# Swapping residues in a nanobody against HisH

The target is imidazole glycerol phosphate synthase subunit HisH from Gammaproteobacteria.

Target sequence: MVPHKQRWIRCRERELFDLIKACTQPVLGICLGMQLLGRRSEESNGVDLLGIIDEDVPKMTDFGLPLPHMGWNRVYPQAGNRLFQGIEDGAYFYFVHSYAMPVNPWTIAQCNYGEPFTAAVHKDNFYGVQFHPERSGAAGAKLLKNFLEM

Starting nanobody, numbered sequentially rather than by an antibody scheme: QVQLVESGGGLVQAGGSLRLSCAASRRAGDLKAMAWFRQAPGKEREFVAKIRLDDDGTTYGDSVKGRFTISRDKGKNTVYLQMDSLKPEDTAVYYCAATYLVFERNSADLYVYWGQGTQVTVSS

Here is the predicted structure of the unmutated complex.
Amino acid sequence: MVPHKQRWIRCRERELFDLIKACTQPVLGICLGMQLLGRRSEESNGVDLLGIIDEDVPKMTDFGLPLPHMGWNRVYPQAGNRLFQGIEDGAYFYFVHSYAMPVNPWTIAQCNYGEPFTAAVHKDNFYGVQFHPERSGAAGAKLLKNFLEM
Amino acid sequence: QVQLVESGGGLVQAGGSLRLSCAASRRAGDLKAMAWFRQAPGKEREFVAKIRLDDDGTTYGDSVKGRFTISRDKGKNTVYLQMDSLKPEDTAVYYCAATYLVFERNSADLYVYWGQGTQVTVSS
């Protein structure tokens, strides 16, 4: 049977997840926070996540490029997307991650690192970005401003 | 997984016409754009045409503007490329591509689903 200590920790985590899912205000997950919106993460040995976005978060494929994906890279948003309003197409944002959500129906911005992956997602009131807007200069600041003005 | 199947390629005389089709699998209902790219031997893939699936808005590459028309069946995930006034320079493998986003740019590396391609050969 599951040890009492492990069951208690899982109950606490489940209650937090339920509270997050019940939130009706705009929510922005950053980096790991975006990945938590997914269904299941390979980073945590297949642990179930919030499941708000019906997509897994696998480890990125090694295309002879170093992991983690670390540094500045171009982000290509959905044309007319409100979160990216006033930010140039292909603007640079700062990344540091080894796991990435594949491109899926809720993807609102893409980045390429050997292959395309989800740089940002949106479903209902939940937004997520894989990059670090707080480390991404003027483009990151504009994105955060756009989110706060929603 | 979305699967894309092209058809309609072949050999045609310069000045002639061809119509390409691209059928997307029924699980493709969330796609937002479908496009045609082409690749001649030794060259990079070139953007040909794009159609937005929400409003049927179209965009064309400069080399085909006025000669090619992209269209689709309403309610179906099938896209067509009508190619008129064909030139030998249009000879290439034509690829259908699809994605979940409508990008401002038309780069091939932004498309996540690809067909296997259909050969179009335009003879002098």

All structures and effects on binding described here are computed predictions, not laboratory measurements.

## Design 1

Swapping the binder's valine 112 to proline, in CDR3, is predicted to be helpful. Both side chains rest against target Val103 and Pro116, so proline may work by stiffening the loop. Elsewhere, binder Arg27 gains a hydrogen bond to the backbone of target Asp54 and a salt bridge with Glu55, although binder Val102 loses its bond to target Gln78. This becomes the working design.

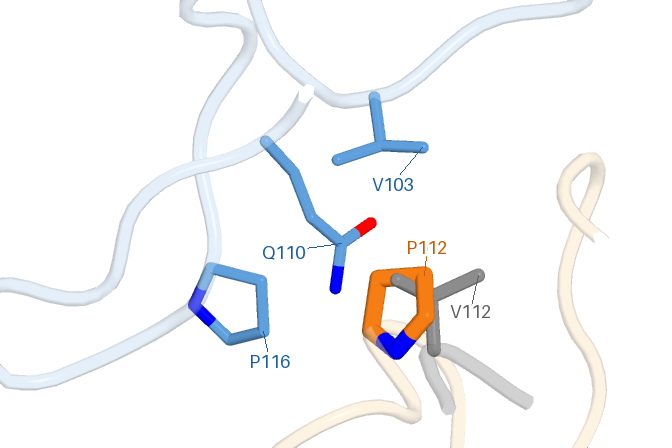
Valine 112 (gray) to proline (orange), with target Val103 and Pro116 in blue. Here and below, any dashes link polar atoms that lie close in one sampled model; a bond that most other predictions lack is treated as absent in the text.

## Design 2

Changing arginine 27 to lysine and phenylalanine 103 to glutamine is predicted to be very harmful. Lysine keeps the positive charge but loses both links to target Asp54 and Glu55. Glutamine stays against target Tyr76 and bonds to its backbone, but gives up Gln110. Either swap could be responsible, and neither is kept.

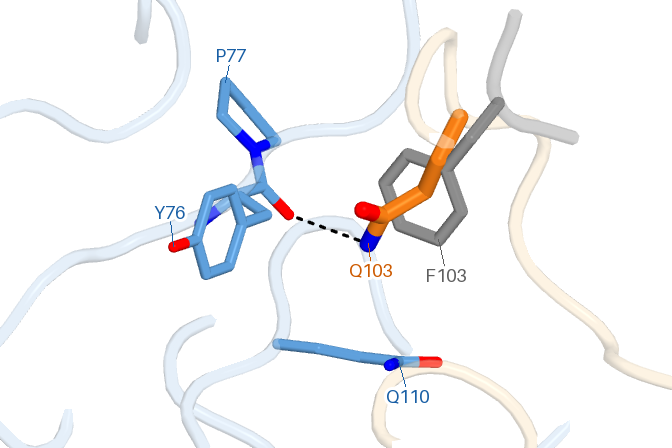
Phenylalanine 103 to glutamine, near target Tyr76 and Gln110.

## Design 3

On its own, leucine 101 to isoleucine is predicted to be strongly harmful. Leucine nestles among target Gln78, Thr107, Ile108 and Ala109. Isoleucine keeps these neighbors and adds Gln110, so the contacts do not explain the setback. Leucine stays in the working design.

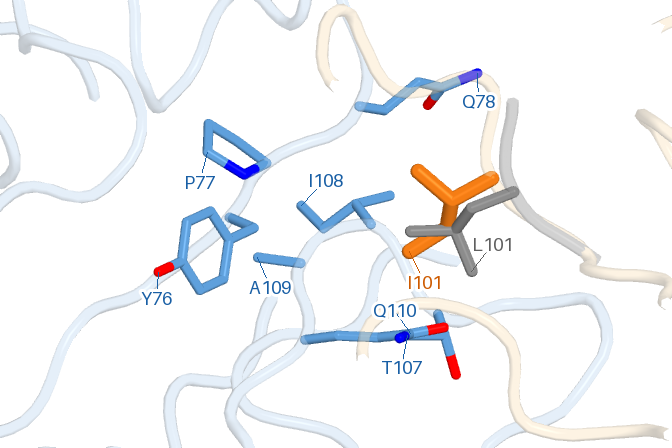
Leucine 101 to isoleucine, among target Gln78 and Thr107 through Gln110.

## Design 4

Lysine 32 to arginine comes with leucine 101 to proline, and the predicted effect is very harmful. Lysine only grazes target Gln78, and arginine finds no lasting partner. Proline loses target Ile108 and Ala109, perhaps because its compact ring cannot match leucine's reach. Binder Arg27 also loses its bonds.

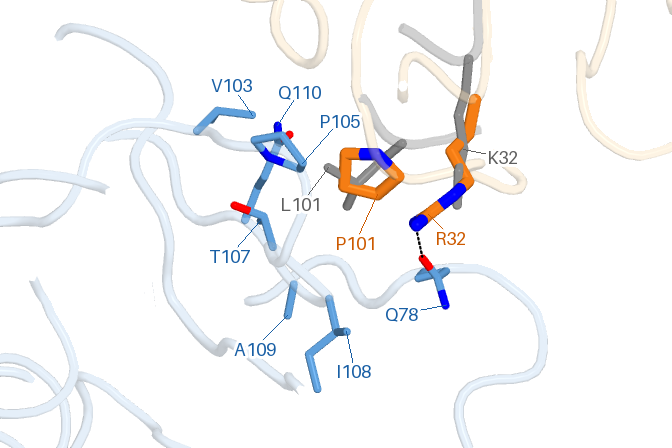
Leucine 101 to proline and lysine 32 to arginine, with target Gln78, Thr107 and Ile108.

## Design 5

Together, leucine 101 to threonine and tyrosine 113 to serine are predicted to be severely harmful. Threonine hydrogen-bonds to target Gln110 but retains only Thr107 of leucine's packing partners. Serine loses tyrosine's hydrogen bond to the backbone of target Val103. Both replacements may simply be too short.

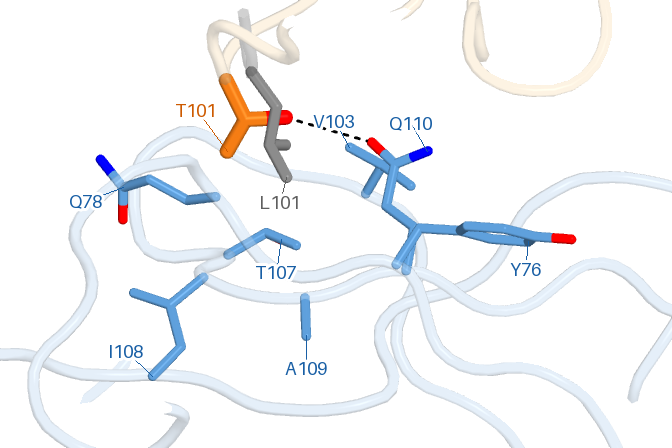
Leucine 101 to threonine, beside target Thr107 and Gln110.

## Design 6

Aspartate 30 to phenylalanine plus threonine 99 to serine is predicted to be harmless, leaving binding about the same. Phenylalanine leans on target Pro105 as aspartate does, and serine gives up only a glancing touch with Gln110. With no clear gain, the working design is unchanged.

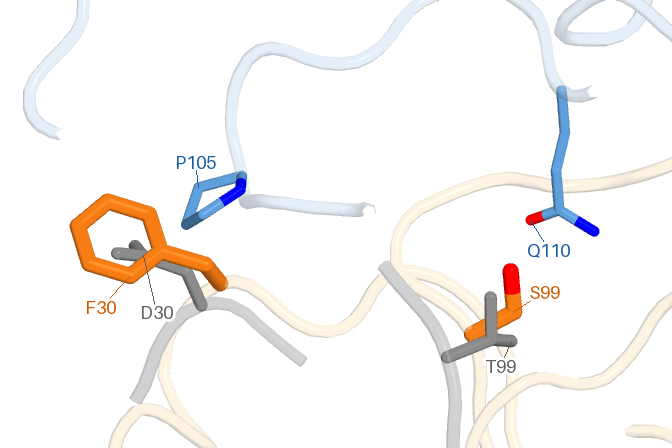
Aspartate 30 to phenylalanine and threonine 99 to serine, with target Pro105 and Gln110.

## Design 7

The prediction for aspartate 109 to tyrosine with leucine 110 to histidine is very harmful. Both new rings lie against target Tyr76, but the backbone hydrogen bond of binder residue 109 moves from target Asn112 to Gln110. Binder Tyr100 also leaves target Val103, suggesting that the loop shifts unfavorably.

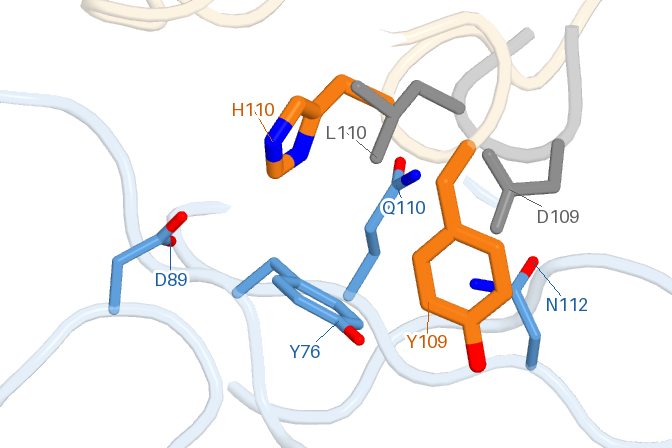
Aspartate 109 to tyrosine and leucine 110 to histidine, with target Tyr76, Gln110 and Asn112.

## Design 8

Swapping aspartate 30 to valine and leucine 101 to tyrosine is predicted to be highly harmful. The original residues touch target Pro105 and the patch around Ile108, respectively. The variant cannot be placed reliably on the target, so its contacts offer no explanation.

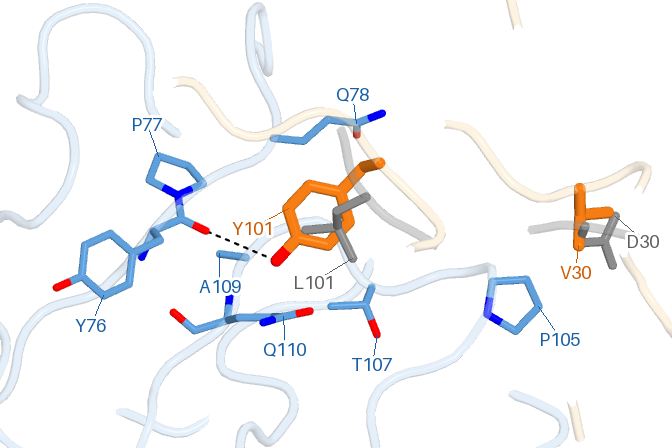
Leucine 101 to tyrosine and aspartate 30 to valine, with target Gln78, Pro105 and Thr107.

## Design 9

Aspartate 109 to methionine and tyrosine 111 to aspartate are jointly predicted to be very harmful. In the working design, the Asp109 backbone bonds to target Asn112, while binder Tyr111 just brushes target Pro116. The new complex is too uncertain to show what replaces these contacts.

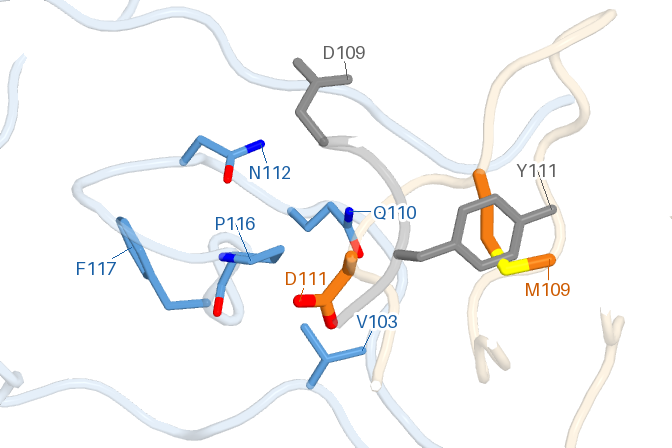
Aspartate 109 to methionine and tyrosine 111 to aspartate, laid onto the working design's pose near target Asn112 and Pro116.

## Design 10

Pairing leucine 101 to arginine with arginine 105 to serine is predicted to be strongly harmful. No dependable arrangement of the complex emerges. Plausible costs include putting a charge where leucine packs, and removing binder Arg105, which lies against target Tyr76 and forms a salt bridge with Asp89.

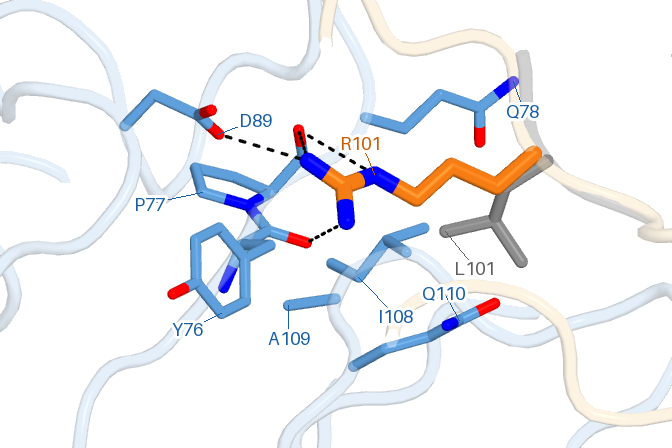
Leucine 101 to arginine, near target Gln78, Ile108 and Gln110.

## Design 11

Lysine 32 to aspartate, combined with leucine 101 to threonine, is predicted to be very harmful. Binder residue 32 still only skims target Gln78. Threonine bonds to the backbone of target Thr107 but loses Ile108 and Ala109, and binder Arg27 and Asp109 lose their bonds. As in design 5, a new hydrogen bond seems a poor trade for nonpolar packing, though threonine is never tested alone.

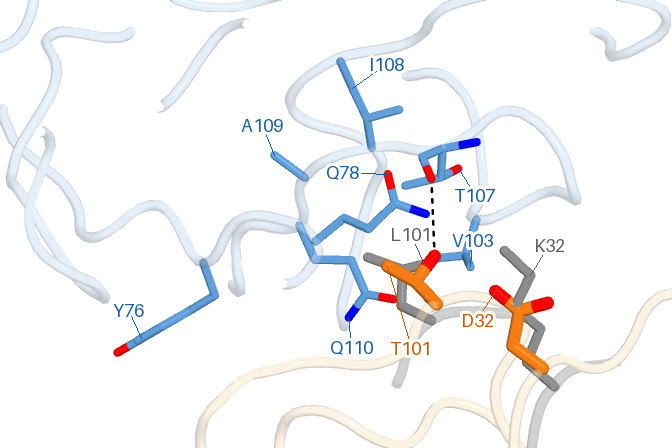
Leucine 101 to threonine and lysine 32 to aspartate, with target Gln78 and Thr107.

## Design 12

Threonine 99 to isoleucine is predicted to be harmful. Both residues make only faint contact with target Gln110, which leaves the cause unclear. Threonine is retained.

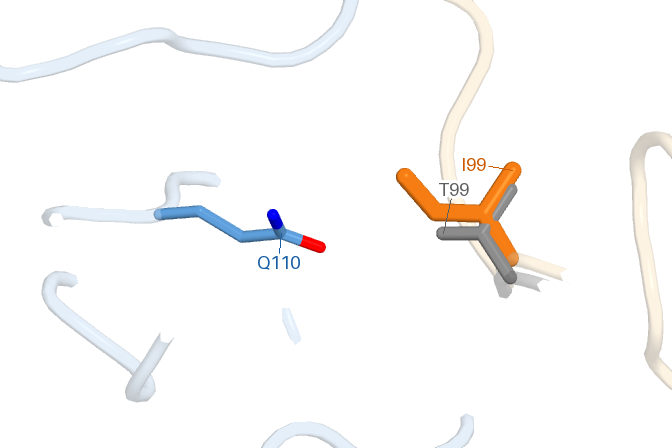
Threonine 99 to isoleucine, beside target Gln110.

## Design 13

Changing phenylalanine 103 to leucine and aspartate 109 to phenylalanine is predicted to be helpful. Leucine loosens the contact with target Tyr76 and Gln110. Meanwhile, binder Phe109 keeps the backbone bond to target Asn112 and lays its ring against Tyr76 and Asn112. That added surface may drive the gain, although the swaps are not separated. Both enter the working design.

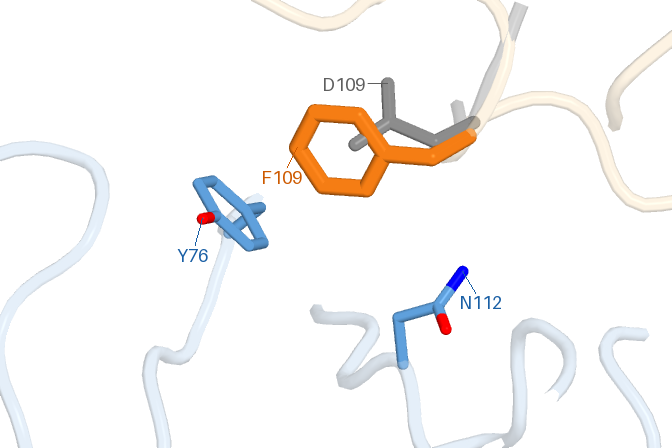
Aspartate 109 to phenylalanine, with target Tyr76 and Asn112.

## Design 14

By itself, leucine 101 to tyrosine is predicted to be severely harmful. Tyrosine hydrogen-bonds to the backbones of target Tyr76 and Gln110 but abandons Thr107 and Ile108. Its long, flat side chain probably fits this patch poorly, and the swap is dropped.

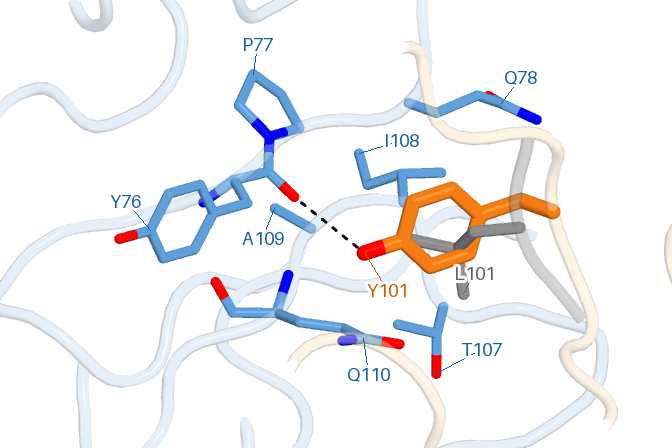
Leucine 101 to tyrosine, among target Tyr76, Thr107, Ile108 and Gln110.

## Design 15

Alanine 33 to threonine with leucine 101 to isoleucine is predicted to be helpful, and both are kept. Binder residue 33 has no stable target partner before or after. Isoleucine holds target Gln78, Thr107, Ile108 and Gln110 but releases Ala109, while binder Val102 gains packing against target Gln78 and Ala79. The contrast with design 3 suggests that isoleucine depends on Thr33, on the swaps at 103 and 109, or on both.

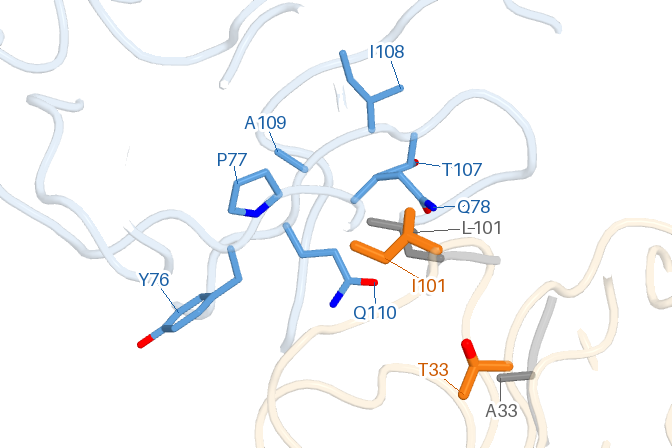
Leucine 101 to isoleucine and alanine 33 to threonine, with target Gln78, Thr107, Ile108 and Gln110.

## What the target wants from a binder

Design 15 is the best overall, with far better predicted binding than the start. It carries Thr33, Ile101, Leu103, Phe109 and Pro112.

Final sequence: QVQLVESGGGLVQAGGSLRLSCAASRRAGDLKTMAWFRQAPGKEREFVAKIRLDDDGTTYGDSVKGRFTISRDKGKNTVYLQMDSLKPEDTAVYYCAATYIVLERNSAFLYPYWGQGTQVTVSS

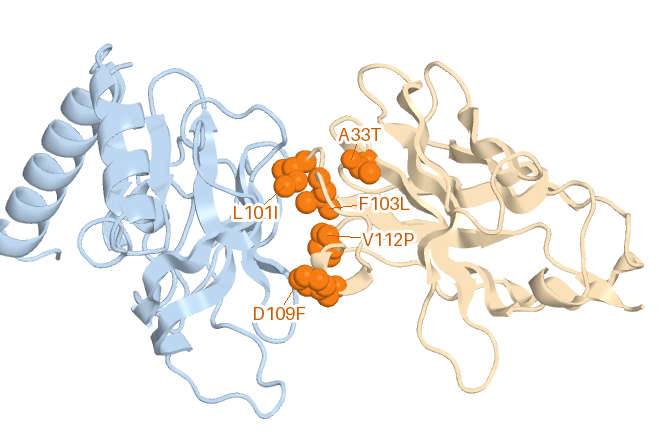
The final complex, with the target pale blue, the binder pale orange and the changed side chains as orange spheres.

The predictions favor an interface carried by CDR3. Binder position 101 suits a branched, nonpolar side chain reaching target Gln78, Thr107 and Ile108, with context deciding between leucine and isoleucine. Binder Phe109 and Leu110 cover target Tyr76, while binder Tyr100 and Pro112 flank target Val103. Backbone hydrogen bonds from binder positions 102, 109 and 110 accompany this packing, and arginines at 27 and 105 pair with target Glu55 and Asp89.

The predictions argue against proline or polar, charged or aromatic residues at binder position 101, and against isoleucine at 99. Replacing binder Arg27, Arg105, Leu110, Tyr111 or Tyr113 also looks risky, though that evidence comes only from paired swaps.